Interviewer: What is the target, and where does the binder sit?

Designer: It is a DUF433 domain-containing protein from Alphaproteobacteria. The modelled site spans helices and loops, with tyrosines and other hydrophobic side chains flanked by charged ones.

Interviewer: The target sequence is: MTIKVAVRSDVVCDPTVMSGDPVVRGTRVPAETILAYLRAGYSAQEIFTDYPSLPIDGIDAVIRWAEATHGADWRSPETAAADR

The starting design, a 93-residue minibinder, is: PRSLAELVEEVARASPEEHPAVLREFLAGAREEDLDRFREELRRIVRESPEQRRRVRRLIRALGFFSESVEDPEIRRLTVALEEILVVELAAQ

Computed backbone of the complex, before any changes:
């Protein structure tokens, strides 16, 4: 049923939501914050505990967005090498 | 500006209904130049005890819910930055 096909979550910049900051669609959850969780090694369960408004595929949406924004090395932020 | 340690304790004592007012007051008095100091304070806090680590997790949750309701761009930017600091430093332990 094509009209019932679940649309995958994505990260969107809507100027009426958080001044256009990238958020998970349908929420006000910042994509950058979820990215920080992922880079720090938090589990999906821990992320959903802290952001229960996320859709079940919301973390996958952030991962796709992170790859598009930061490239294949998105897990390793440009400043992450500064362990000082 | 208030210390991060004071915020951690205040949020731990406050009810969830009070969290937005507590966080707004703290963040309105904060500046981006305070973020390095907050990072150093946090490193000390999370090393003190398991109790302090639990309080930091409560603060992370409170900031997460607060970030979904914040409309002021300056406060929102600081909210996101502070949450990232908390998340990173808590995981490092």
């Amino acid at each position: 049923m094509t009209i019932k096909v679940a649309v995958r979550s994505d990260v969107v910049c809507d100027p009426t939501v958080m001044s256009g900051d990238p958020v998970v669609r349908g929420t006000r959850v910042p994509a950058e914050t979820i990215l920080a969780y992922l880079r720090a090694g938090y589990s999906a369960q821990e992320i959903f505990t802290d952001y229960p408004s996320l859709p079940i595929d919301g973390i996958d949406a952030v991962i796709r967005w992170a790859e598009a924004t930061h490239g294949a090395d998105w897990r390793s932020p440009e400043t992450a090498a500064a362990d000082r | 500006p208030r210390s991060l340690a004071e915020l951690v304790e205040e949020v731990a004592r406050a009810s969830p209904e009070e969290h937005p007012a507590v966080l707004r007051e703290f963040l309105a008095g904060a500046r981006e130049e305070d973020l390095d100091r907050f990072r150093e304070e946090l490193r000390r806090i999370v090393r003190e005890s398991p109790e302090q680590r639990r309080r930091v997790r409560r603060l992370i949750r409170a900031l997460g819910f607060f970030s979904e309701s914040v409309e002021d761009p300056e406060i929102r930017r600081l909210t996101v930055a502070l949450e990232e600091i908390l998340v990173v430093e808590l995981a490092a332990q």

What kind of evidence do we have?

Designer: Every structure and outcome here is computed by a prediction model, with no binding measured. Each variant is compared with the reference, the best design so far.

Interviewer: What does Ser67→Pro do in the binder's fourth helix?

Designer: The starting design has no reliable placement on the target, so Ser67 has no assignable partners. The variant scores below the reference, and its placement is also uncertain. Proline lacks a backbone amide hydrogen and may disturb the helix.

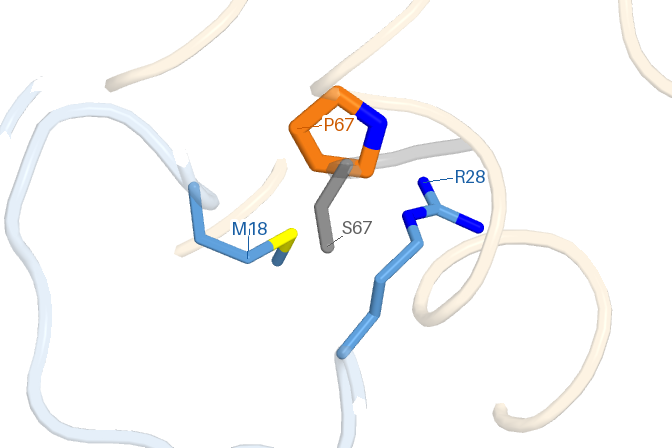
Ser67→Pro near target Met18 and Arg28, with the old binder overlaid on the new pose, the old side chain gray, the new one orange and target residues blue. Here and below, any dashes link polar atoms that lie close in one sampled model; some don't hold up in repeat predictions, and the text doesn't count them.

Interviewer: And Ile60→Val, in the same helix?

Designer: Ile60's contacts are likewise unknown. The variant scores about level with the reference, which stays. Removing one carbon leaves the binder's position unresolved.

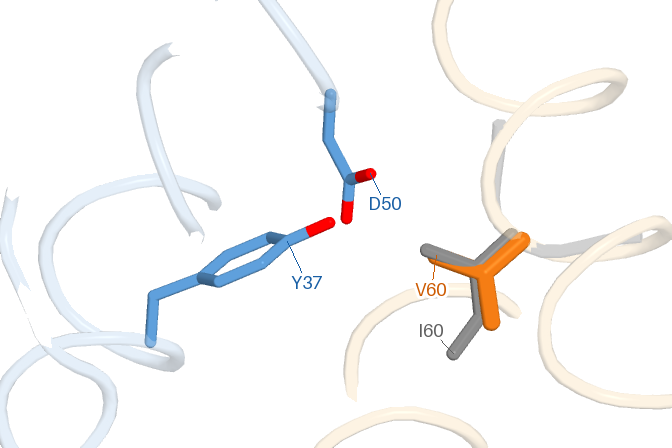
Ile60→Val with target Tyr37 and Asp50.

Interviewer: What about Arg76→Leu, in the binder's fifth helix?

Designer: This swaps a positive side chain, with no dependable contacts, for a hydrophobic one. The calculation disfavors it. Neither design docks convincingly, so contacts offer no explanation.

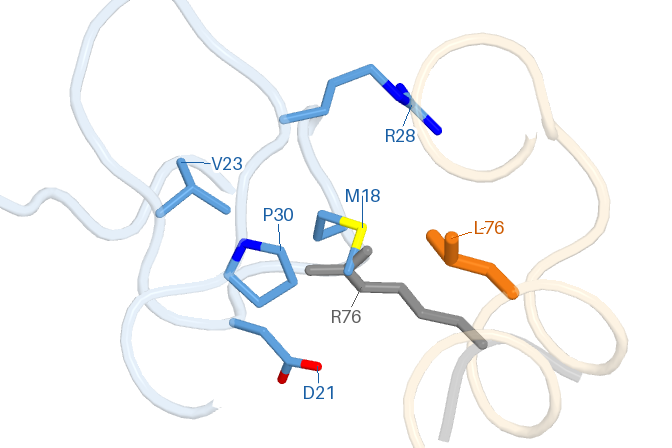
Arg76→Leu among target Met18, Asp21, Val23, Arg28 and Pro30.

Interviewer: How does Glu83→Arg fare in that helix?

Designer: It reverses the charge of a residue whose partners are undetermined, and it scores below the reference. The binding geometry remains doubtful, leaving the cause open.

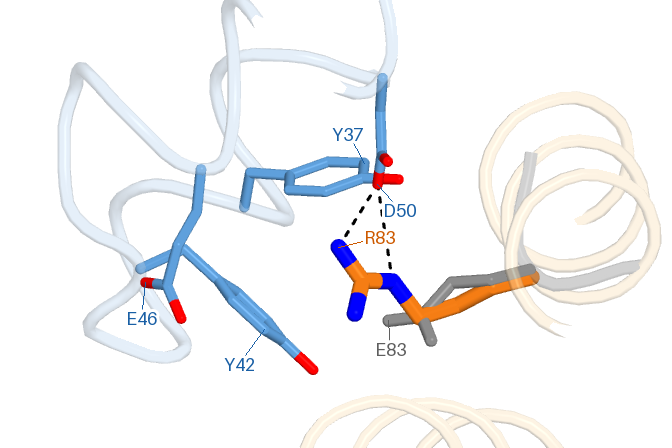
Glu83→Arg near target Tyr37, Tyr42, Glu46 and Asp50, with the old binder overlaid on the new pose.

Interviewer: Back in the fourth helix, what happens with Arg61→Tyr?

Designer: Arg61 has no trustworthy contacts in the reference either. Trading its charge for an aromatic ring is disfavored. The variant has no settled position from which to infer why.

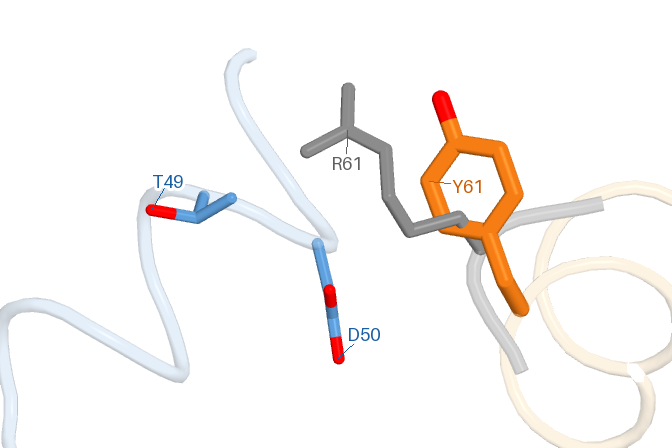
Arg61→Tyr beside target Thr49 and Asp50.

Interviewer: And Glu71→Asp, in the loop between those helices?

Designer: Glu71, also without a defined partner, is shortened by one carbon and keeps its charge. This variant scores above the starting design and becomes the reference. The binder now has a credible placement, with Asp71 forming a salt bridge to target Arg28. The shorter, less flexible side chain may hold its carboxylate where the arginine can meet it.

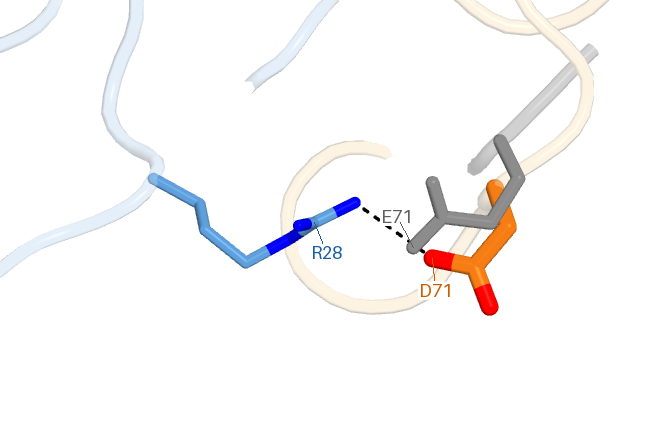
Glu71→Asp with target Arg28.

Interviewer: What does Arg76→Glu do?

Designer: In the reference, binder Arg76 rests against target Met18 and lies near the like charge of target Arg28. The edit is disfavored, and the placement becomes unreliable. One might expect an acid to relieve repulsion, but the target also has an acid, Asp21, in this region, so a single neighboring charge may be a poor guide.

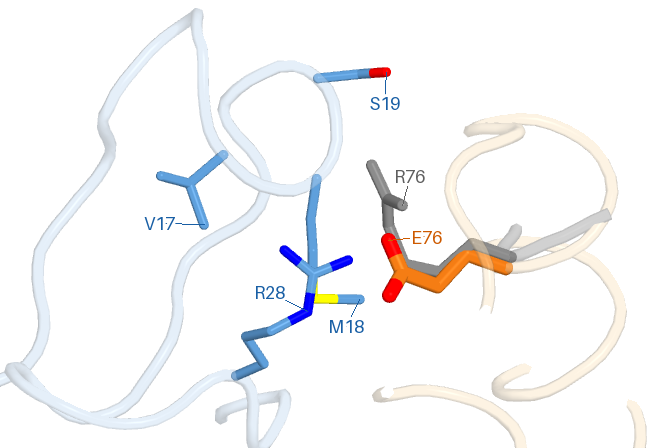
Arg76→Glu near target Val17, Met18, Ser19 and Arg28, with the variant overlaid on the earlier design's pose.

Interviewer: How about Ile60→Leu?

Designer: Binder Ile60 only grazes target Tyr37 and Asp50. The calculation favors leucine, and the edit is carried forward. Leu60 packs against Tyr37. Moving the branch one carbon away from the backbone probably fits the ring better, and leucine generally suits helices.

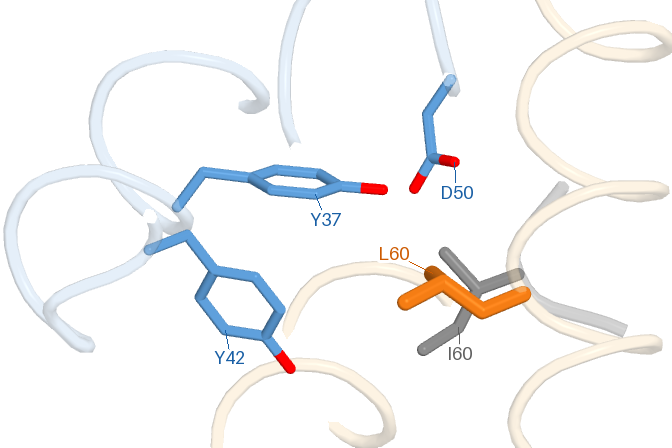
Ile60→Leu with target Tyr37, Tyr42 and Asp50.

Interviewer: What happens with Val87→Phe, in the fifth helix?

Designer: Binder Val87 nestles against target Ala36, Tyr37 and Tyr42, and its backbone hydrogen-bonds to Tyr42. The variant scores far below the reference. It has no dependable docking, which suggests that a space fitting valine cannot take a phenyl ring.

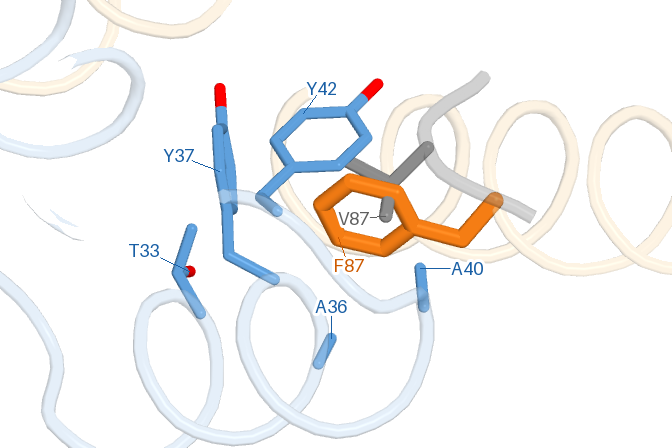
Val87→Phe among target Thr33, Ala36, Tyr37, Ala40 and Tyr42.

Interviewer: And Gly64→Ile, in the fourth?

Designer: Binder Gly64 makes only glancing contact with target Tyr51. Isoleucine is strongly disfavored. It does pack against target Asp50 and Tyr51, and binder Ala91 gains contact with target Tyr42. But binder Leu60 leaves target Tyr37, while binder Glu68 loses its packing with target Val29 and its hydrogen bond to target Ser53. The added bulk probably props the helix away from a surface that glycine lets it approach.

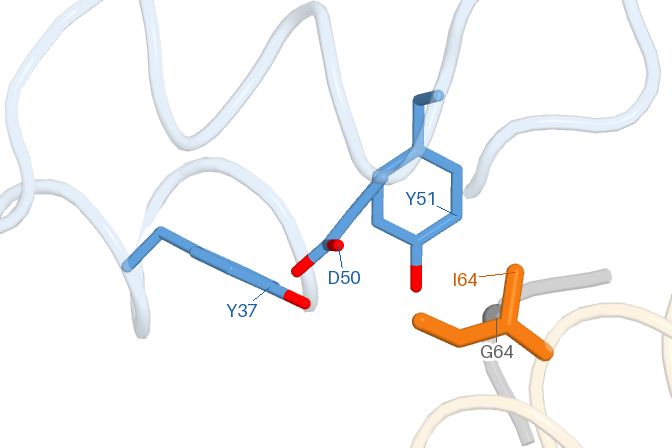
Gly64→Ile beside target Tyr37, Asp50 and Tyr51.

Interviewer: What about Glu68→Trp, a turn further along?

Designer: Besides those contacts with target Val29 and Ser53, binder Glu68 hydrogen-bonds through its backbone to target Arg28. Tryptophan scores far below the reference. The model no longer places the binder reliably, perhaps because the large ring crowds the target's loops and cannot accept hydrogen bonds as a carboxylate does.

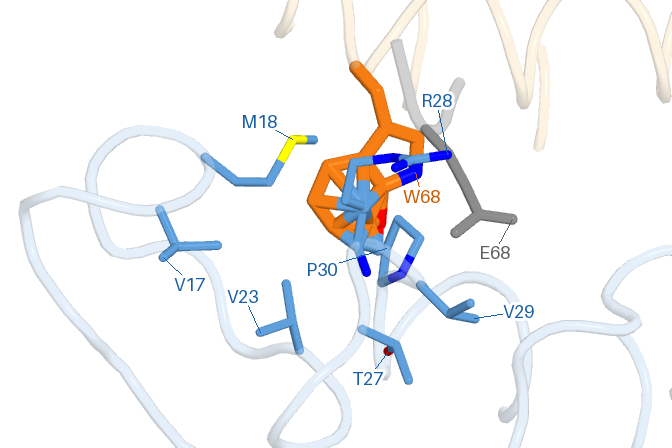
Glu68→Trp with target residues including Met18, Thr27, Arg28, Val29 and Pro30.

Interviewer: How does Ser67→Ile fare?

Designer: Binder Ser67 just brushes target Tyr51. This variant is favored and becomes the reference. Ile67 lies against target Pro30. Elsewhere, binder Phe65 gains packing with target Asp50, and binder Glu83 a hydrogen bond to target Thr33. A hydrophobic side chain plausibly suits the proline ring and helps seat the surrounding interface.

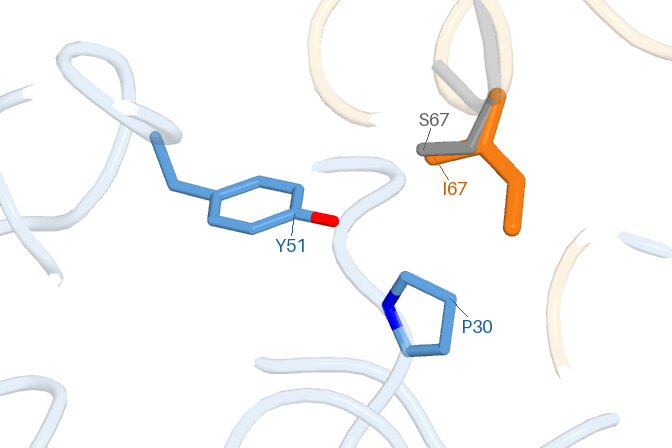
Ser67→Ile with target Pro30 and Tyr51.

Interviewer: What does Arg76→Ser do?

Designer: Binder Arg76 now forms a salt bridge with target Asp21 as well as leaning on Met18. Serine scores below the reference. It keeps the Met18 contact but loses the bridge, and binder Phe65 comes off target Asp50. Arginine's reach and positive charge may both matter, which would also fit the leucine and glutamate results.

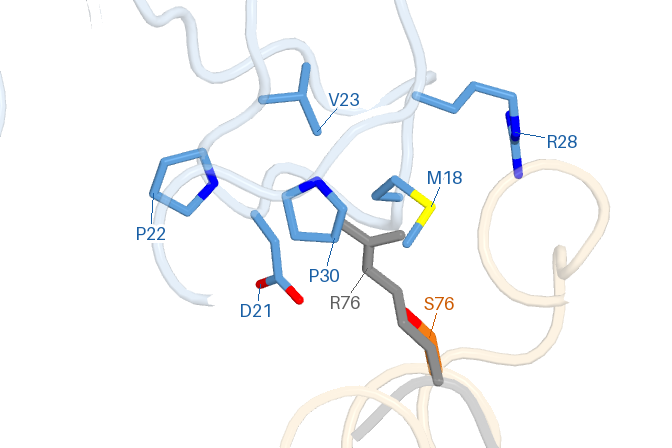
Arg76→Ser with target residues including Met18, Asp21 and Arg28.

Interviewer: And Leu60→Pro?

Designer: Binder Leu60 sits against target Tyr37. The calculation disfavors the edit. Pro60 only skims target Tyr37 and Asp50. Binder Glu83 gains contacts with target Tyr37 and Tyr51 but loses its hydrogen bond to Thr33, while target Asp50 loses its salt bridge with binder Arg61 and its packing with binder Phe65. Proline probably distorts the helix, shifting contacts well beyond its own position.

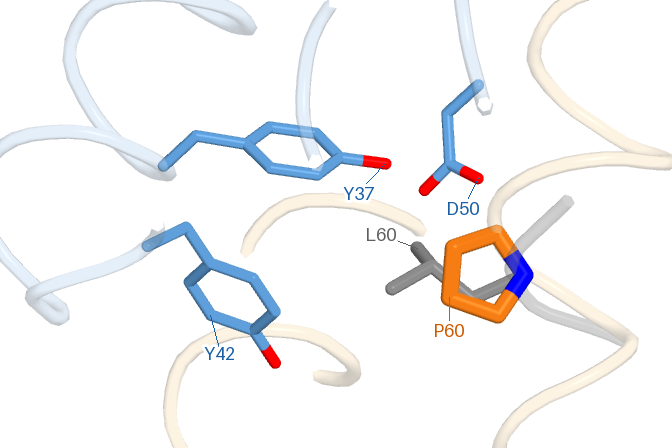
Leu60→Pro near target Tyr37, Tyr42 and Asp50.

Interviewer: What happens with Glu83→Thr?

Designer: Binder Glu83 hydrogen-bonds to target Thr33 and Tyr51 and also packs against Thr33. The variant scores above the reference and replaces it. Thr83 makes only light contact with target Thr33, Tyr37 and Tyr51, and binder Glu68 loses its packing with target Val29, so the contacts don't explain the gain. Possibly a small neutral residue avoids the cost of burying a charge.

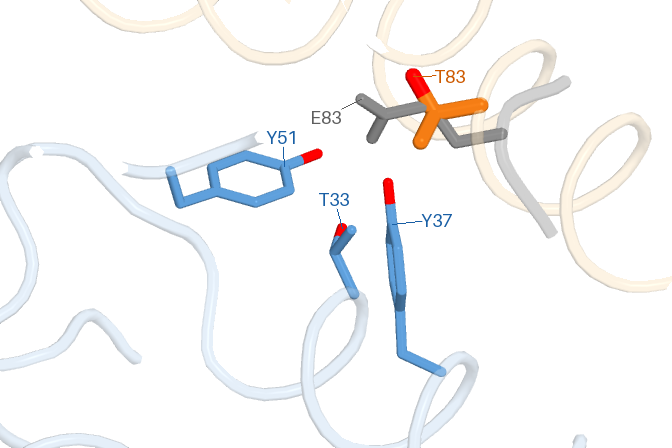
Glu83→Thr beside target Thr33, Tyr37 and Tyr51.

Interviewer: How about Ile67→Arg?

Designer: Binder Ile67 rests on target Pro30. Arginine is strongly disfavored. It still meets Pro30 and also reaches target Thr33, but binder Arg61 and Phe65 stop packing against target Asp50, and binder Glu68 loses its hydrogen bond to the backbone of target Arg28. Accommodating the long, charged side chain seems to displace its neighbors along the helix.

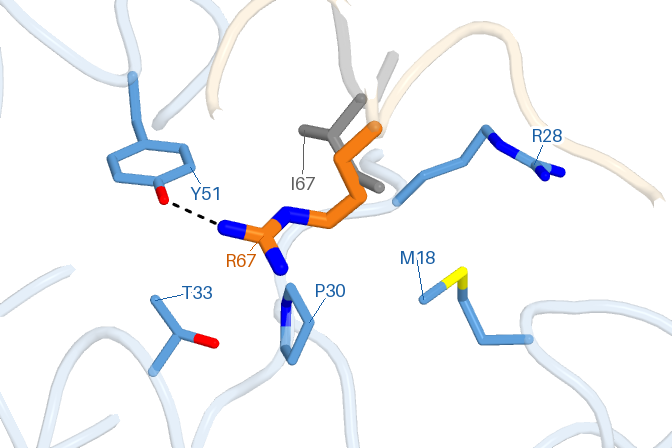
Ile67→Arg among target Met18, Arg28, Pro30, Thr33 and Tyr51.

Interviewer: Which design ranks highest overall?

Designer: The one carrying Glu71→Asp, Ile60→Leu, Ser67→Ile and Glu83→Thr. It scores far above the start, and its interface is predicted with confidence. Its sequence is: PRSLAELVEEVARASPEEHPAVLREFLAGAREEDLDRFREELRRIVRESPEQRRRVRRLLRALGFFIESVDDPEIRRLTVALTEILVVELAAQ

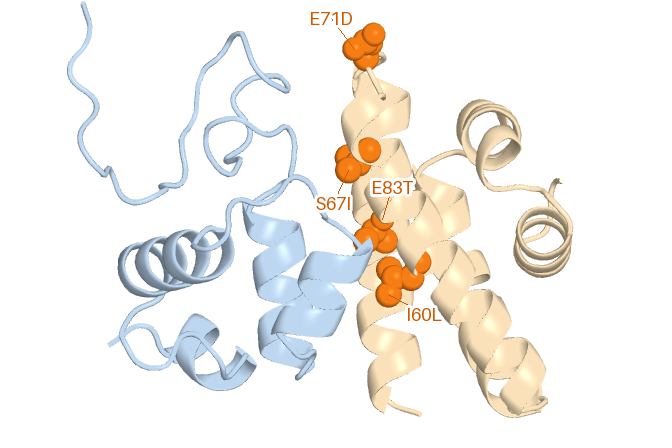
The whole final complex, with the target pale blue, the binder pale orange and the side chains that differ from the start as orange spheres.

Interviewer: So what does this target want from a binder?

Designer: The predictions favor moderately sized aliphatic side chains against its rings: binder Leu60 on target Tyr37 and Tyr42, binder Ile67 on target Pro30, and binder Val87 on target Ala36, Tyr37 and Tyr42. They prefer glycine to isoleucine at binder position 64, and threonine to glutamate at 83.

Around these, they favor matched polar groups. Target Arg28 takes a salt bridge from binder Asp71 and hydrogen bonds from binder Glu68, Val70 and Arg76, all involving backbone atoms. Glu68 also bonds to target Ser53, and Arg76 lies against target Met18. Target Asp50 pairs with binder Arg57 and Arg61 and packs against binder Phe65, though no variant isolates the roles of Arg57, Phe65 or Val70.

Interviewer: And what should a binder avoid?

Designer: The predictions disfavor proline at binder positions 60 and 67, added bulk at 64, 68 and 87, arginine at 67 or 83, and the replacements seen for Arg61 and Arg76. They also favor judging an edit across the whole interface, because a side chain can gain contacts while its neighbors lose theirs.